A lysine on an exposed helix sits at the middle of this site, with a glutamate and a second lysine nearby, a proline-glycine loop to one side and hydrophobic strand residues to the other. The target is a Cds6 C-terminal domain-containing protein from Burkholderiales, and the binder is a 112-residue nanobody.

Target sequence: MLLKLGYRVKPADSGPASQEVESTVKAWASAWAAKDVKAYLALYGKEFDPPGSQSRSAWEQERKLKITSKSKIEVRVDGLAVEVAGDKATAKFRQDYKAGALAVSSRKTLELIKRGDQWHIVKETVGG

Starting nanobody: EVQLVESGGGLVQAGGSLRLSCVASGIFFKYADMAWYRQPPGNERDWVATIGEDSTYYADSVKGRFTVSRDNAKNTLYLQMNSLEPEDTATYYCWDDWKYIWGQGTLVTVSS

The structures and all effects on binding described here are a prediction model's presumably sensible guesses, and none has been measured. Residues are numbered sequentially along each chain, not by an antibody scheme.

At the start, the binder's Asp33 in CDR1 and Asp97 in CDR3 both pair with that central lysine, Lys66. Also in CDR3, Trp98 and Tyr100 reach the target's strands. CDR2 lies along the helix, while framework residues Tyr37 and Trp102 meet the target loop that begins at Pro51.

Step 1 makes K99H in CDR3, where the lysine has no lasting contact with the target. Predicted affinity rises, and the mutation is kept. His99 only grazes the target's Val126. Elsewhere, the binder's Arg45 gains a backbone-to-backbone hydrogen bond with target Ser53, and its Asp33 loses the salt bridge to Lys66. The contacts offer no clear explanation, though removing a positive charge near a lysine-rich site may help.

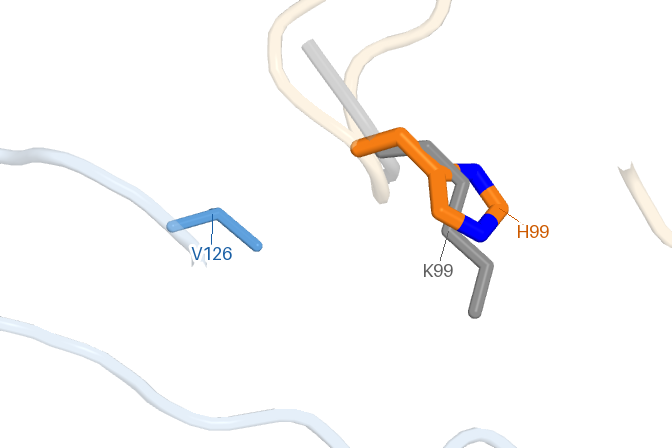
K99H beside target Val126, with the old side chain in gray, the new one in orange and the target in blue. Throughout, dashed lines are the polar contacts of just the one model drawn; the text follows the consensus of the predictions, so the two can differ.

Step 2 tries E53R+W95Y. Glu53 in CDR2 rests on the target's Ala101 and hydrogen-bonds to its backbone, while Trp95 in CDR3 lies against target Pro51. The pair underperforms badly in silico and is dropped. The nanobody can no longer be placed reliably, so there are no new contacts to read. The charge reversal, the smaller ring or both could be responsible.

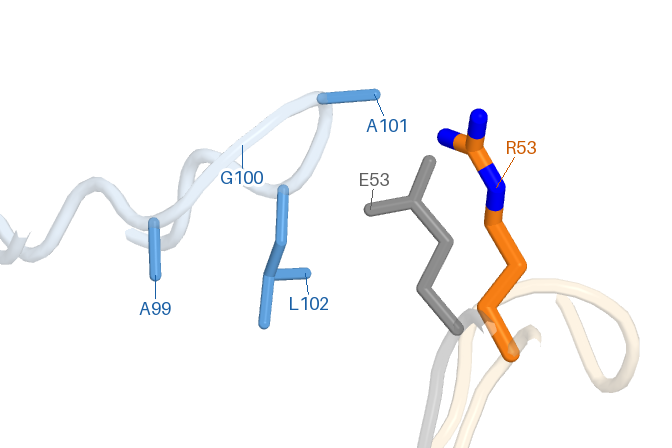
E53R with target residues Ala99, Gly100, Ala101 and Leu102.

Step 3 introduces two serines, F29S+D97S. Phe29 in CDR1 has no regular partner, whereas Asp97 forms salt bridges with the target's Arg63 and Lys66 and leans on the latter. The change is expected to enhance affinity, and both mutations are carried forward.

Ser97 stays against Lys66 and hydrogen-bonds to it, and Ser29 just brushes target Leu102. The binder's Trp95 gains a hydrogen bond to target Glu62 as its Trp47 and Thr50 let go of that residue, and Trp98 replaces Asp33 in packing against Lys66. In the starting design Asp97 lies close to Glu62, so a neutral side chain may relieve repulsion, but the two serines' effects cannot be separated.

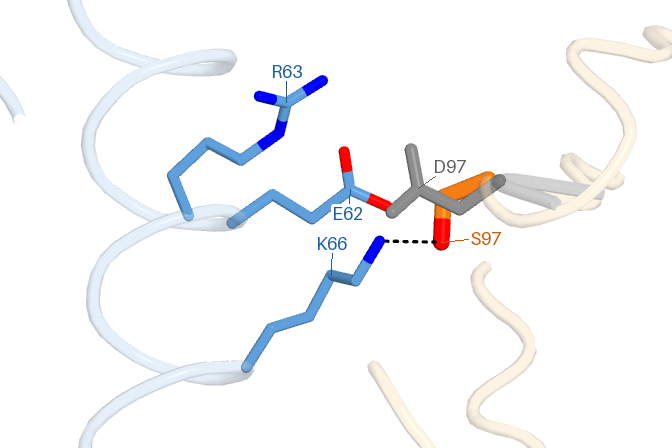
D97S among target residues Glu62, Arg63 and Lys66.

Step 4 is Y100E. This CDR3 tyrosine lies across the target's Pro51, Glu124, Thr125 and Val126, and hydrogen-bonds to Arg63 and Glu124. Predicted affinity decreases, so the tyrosine stays. Glu100 still touches Val126 and bonds to its backbone, but gives up the other contacts. Losing the broad ring and placing an acid beside Glu124 probably both count against it.

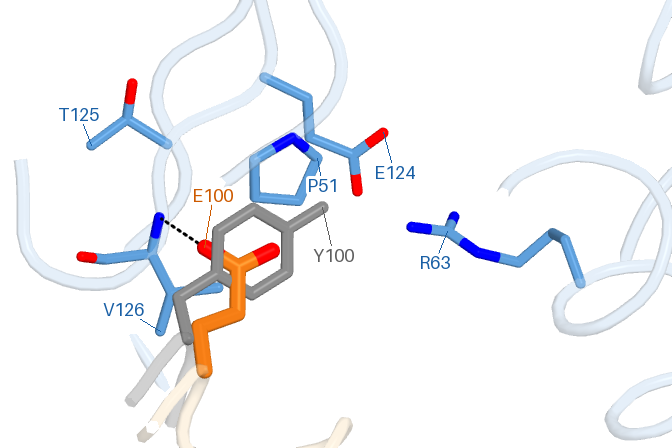
Y100E with target Pro51, Arg63 and Glu124 through Val126.

Step 5 combines A32I+Y100Q, enlarging a CDR1 alanine that skims target Leu102 and replacing the same tyrosine on Pro51 and the Glu124 strand. Predicted affinity falls steeply, and neither mutation is kept. No dependable binding pose emerges. Glutamine avoids the negative charge but still lacks a ring, and isoleucine might crowd CDR1, so the cause remains open.

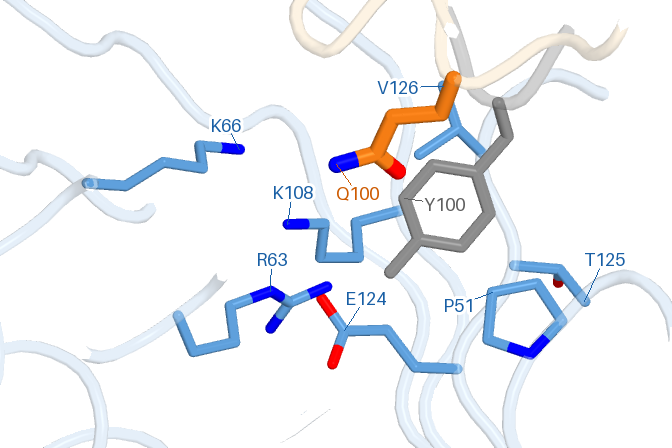
Y100Q overlaid on the earlier design's pose, near target Pro51, Arg63, Glu124 and Val126.

In step 6 the mutations are D33H+Y57F. The binder's Asp33 has a salt bridge to target Lys70, and Tyr57 in CDR2 sits on Leu65 of the target helix. This variant greatly underperforms the best design so far in silico and is set aside. Its position on the target is uncertain. Loss of the charge pair is a plausible cause, although this step alone cannot distinguish it from loss of the tyrosine hydroxyl.

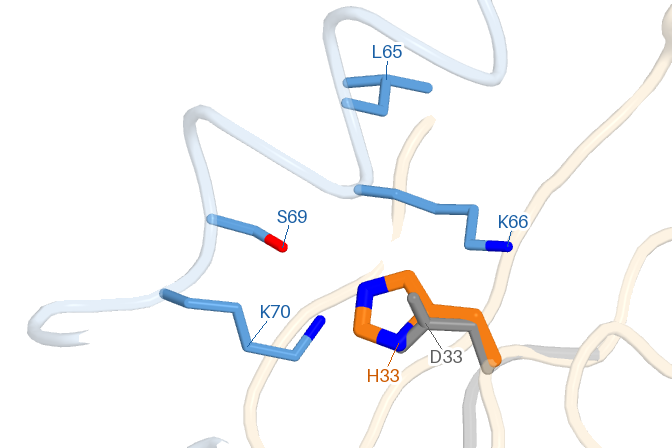
D33H overlaid on the earlier design's pose, with target Leu65, Lys66, Ser69 and Lys70.

Step 7 makes W95R alone, at the tryptophan that touches target Pro51 and hydrogen-bonds to Glu62. The mutation is expected to reduce affinity sharply, and Trp95 is retained. Arg95 lies against Glu62 and forms a salt bridge with it, but leaves Pro51. The binder's Trp102 also comes off Pro51, Ser97 loses its hydrogen bond to Lys66, and Tyr100 leaves Thr125. A new charge pair apparently cannot make up for an aromatic face on the proline and the contacts around it.

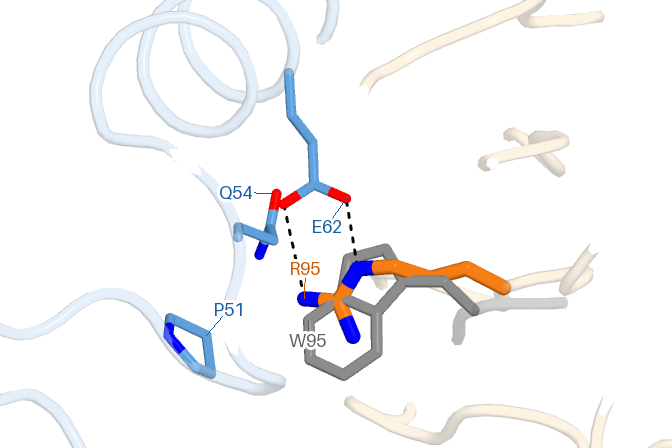
W95R with target Pro51, Gln54 and Glu62.

Step 8 tests W98F in CDR3, where the indole contacts the target's Trp32, Lys66, Tyr97, Leu102 and Val104. Predicted affinity is about unchanged, and the best design so far stands. Phe98 keeps all those neighbors except Trp32, which suggests that the tryptophan's extra reach adds little.

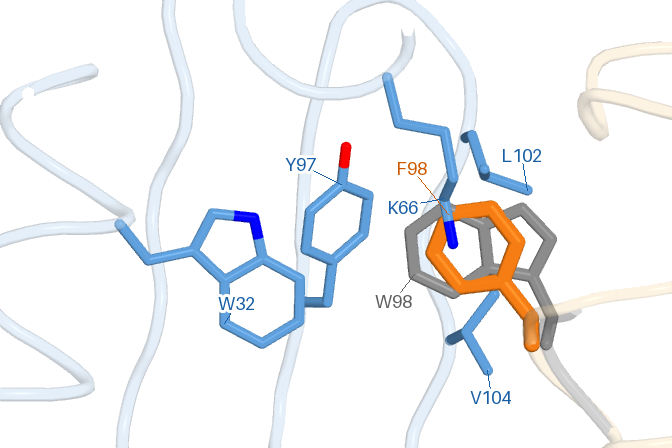
W98F among target Trp32, Lys66, Tyr97, Leu102 and Val104.

Step 9, Y100F, removes the hydroxyl from the tyrosine that hydrogen-bonds to target Arg63 and Glu124. There is a large fall in predicted affinity, and the mutation is discarded. The nanobody adopts a different pose, with Phe100 against the target's Ala33, Glu74, Val75 and Arg76. A polar group on the ring may help hold the original arrangement, but with the whole binder repositioned it is hard to blame a particular bond.

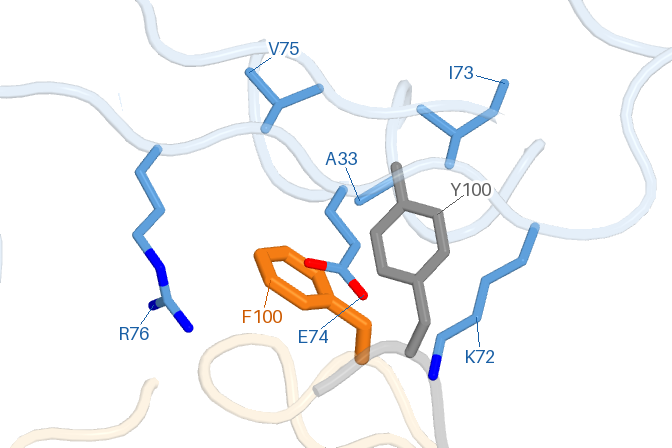
Y100F with the old binder overlaid on the new pose, near target Ala33 and Lys72 through Arg76.

Step 10 puts a short acid at the same position, Y100D, in place of the ring spanning target Pro51 and Glu124 through Val126. Predicted affinity decreases greatly, and Tyr100 remains. The complex has no trustworthy pose. As with glutamate, lost packing and repulsion from Glu124 are likely reasons, and aspartate has even less reach.

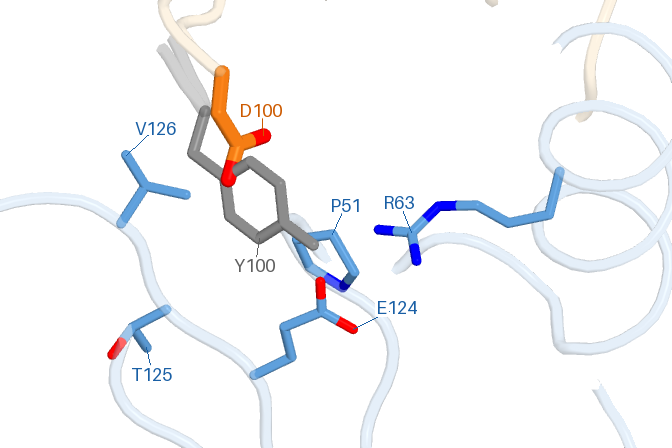
Y100D overlaid on the earlier design's pose, with target Pro51, Arg63 and Glu124 through Val126.

Step 11 is S29E, at the CDR1 serine that lightly touches target Leu102. The variant performs about equally in silico and is not adopted. Glu29 makes fuller contact with Leu102, but a charged side chain probably gains little from a leucine.

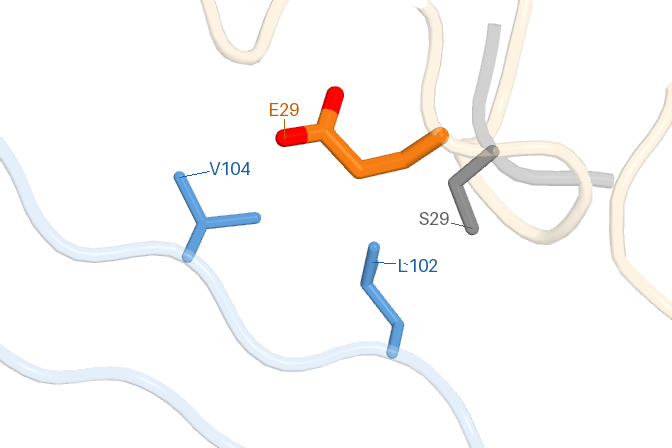
S29E beside target Leu102 and Val104.

Step 12 pairs S29G+Y57F, changing that serine beside Leu102 and the CDR2 tyrosine on target Leu65. Predicted affinity holds roughly level, so Ser29 and Tyr57 stay. Gly29 makes no persistent contact, while Phe57 rests on target Leu65 and Ser69. The hydroxyl at binder position 57 appears dispensable, which points to D33H as the likelier problem in step 6.

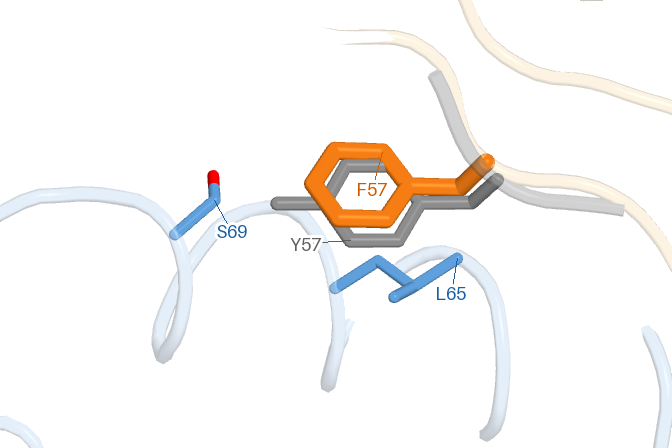
Y57F with target Leu65 and Ser69.

Step 13 changes adjacent CDR1 residues with A32V+M34L. Ala32 is at the fringe of target Leu102, and Met34 does not engage the target. Predicted affinity increases, and both mutations join the best design so far. Val32 still only skims Leu102, and Leu34 remains out of contact. Further away, the binder's Thr50 takes over from Trp47 on target Leu65, and its Trp102 reaches Gln54. The direct contacts do not explain the gain, which may come from a change in the nanobody's own packing.

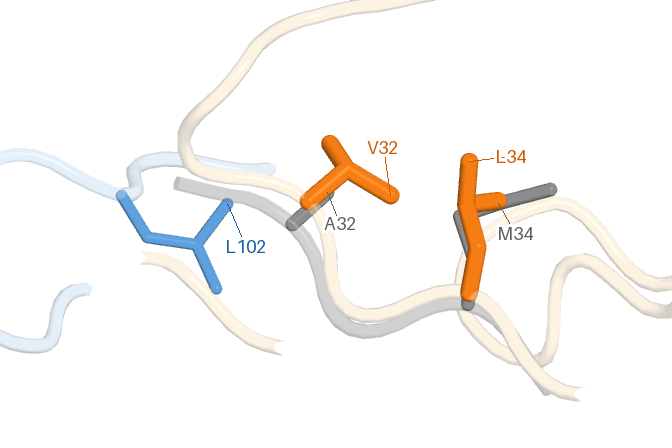
A32V+M34L near target Leu102.

Step 14 makes W98D, exchanging the large ring among target Trp32, Lys66, Tyr97, Leu102 and Val104 for a small acid. It outperforms the best design so far in silico and is carried forward.

Asp98 forms a salt bridge with Lys66 and still touches Leu102. The binder's Asp33 regains its own bridge to Lys66 and His99 settles on Val104, although Tyr100 loses its contacts with Arg63 and Thr125. Together with the neutral result for phenylalanine, this suggests that full bulk is unnecessary here and that pairing with the lysine is worth more than the hydrophobic contacts given up.

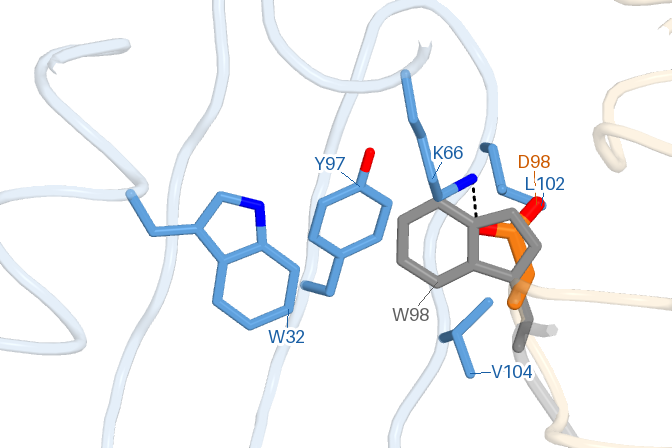
W98D among target Trp32, Lys66, Tyr97, Leu102 and Val104.

Step 15 tries S55K at a CDR2 serine with no consistent target contact. Predicted affinity hardly moves, and the serine is kept. The lysine finds no partner either, so its charge presumably lies too far out to matter.

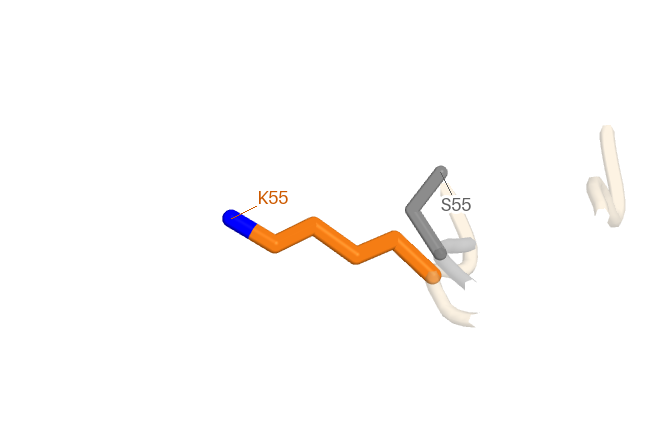
S55K, with no target residue near enough to draw.

Step 16 is D33P+S97D. Asp33 now bridges to target Lys66 and Lys70, and Ser97 lies against Lys66 and hydrogen-bonds to it. The combination is expected to reduce affinity and is not kept. The pose changes, Pro33 has no stable contact, and Asp97 pairs with target Arg63 while sitting close to Glu62. Lost lysine pairing, a constrained CDR1 backbone and the acid-acid repulsion suspected in step 3 could each contribute.

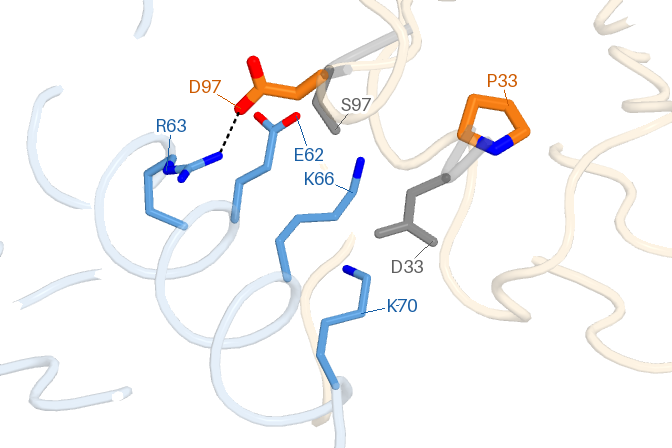
D33P+S97D with target Glu62, Arg63, Lys66 and Lys70.

Step 17 makes Y100W, where the tyrosine currently touches target Pro51, Glu124 and Val126 and hydrogen-bonds to Glu124. Predicted affinity stays about the same, and Tyr100 is retained. Trp100 covers the same residues without that bond. The binder's Tyr37 and Trp95 lose their hydrogen bonds to Glu62, while its Trp47 gains contact with target Ala58 and Glu62. The bond to Glu124 is therefore not essential in this design, perhaps because the larger ring and the new framework contacts compensate.

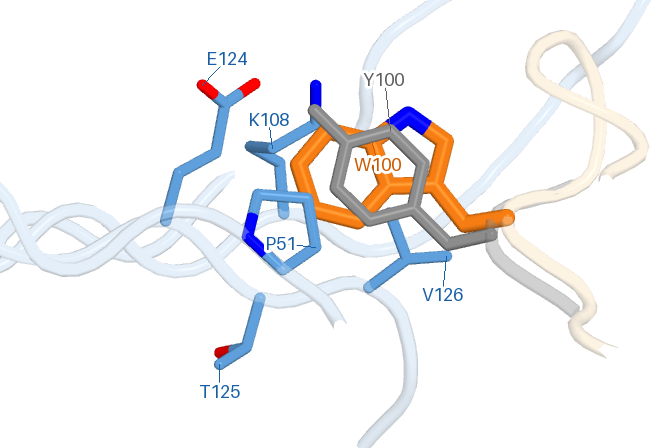
Y100W with target Pro51, Lys108 and Glu124 through Val126.

The best design overall comes from step 14. It carries F29S+A32V+M34L+D97S+W98D+K99H, has a confidently modelled interface and far outperforms the starting nanobody in silico.

Final sequence: EVQLVESGGGLVQAGGSLRLSCVASGIFSKYVDLAWYRQPPGNERDWVATIGEDSTYYADSVKGRFTVSRDNAKNTLYLQMNSLEPEDTATYYCWDSDHYIWGQGTLVTVSS

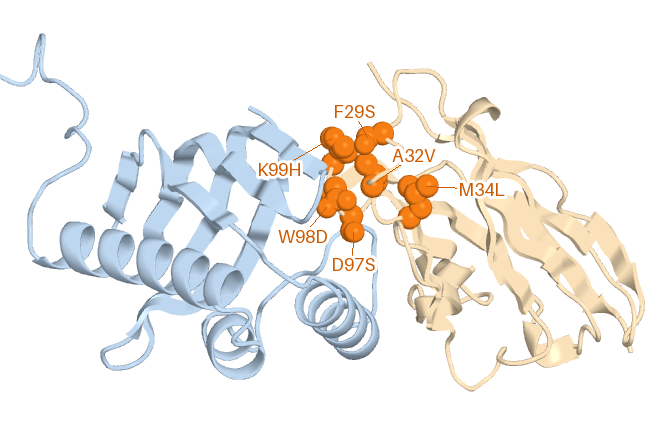
The final complex, with the target in pale blue, the binder in pale orange and side chains that differ from the start as orange spheres.

Against this target, the predictions favor a binder that surrounds Lys66 with acidic and polar partners. Aspartates at binder positions 33 and 98 both pair with it, and Asp33 also reaches Lys70. At position 97, close to target Glu62, the favored designs have a small neutral hydrogen-bonding residue, though that serine is never tested alone.

Around target Pro51, the predictions favor large aromatics: the binder's Trp95, which also bonds to Glu62, and tyrosine or tryptophan at position 100. Framework residues Tyr37, Arg45 and Trp102 hold the same target loop, and a ring at binder position 57, with or without its hydroxyl, covers Leu65. Histidine is preferred to lysine at 99, and Val32 and Leu34 are favored as a pair. Binder positions 29 and 55 tolerate varied side chains.

The changes to avoid, as modelled, are an acid or phenylalanine at position 100 and arginine at 95, even though the arginine adds a salt bridge. Evidence from paired mutations also argues against replacing Asp33 or returning an acid to position 97.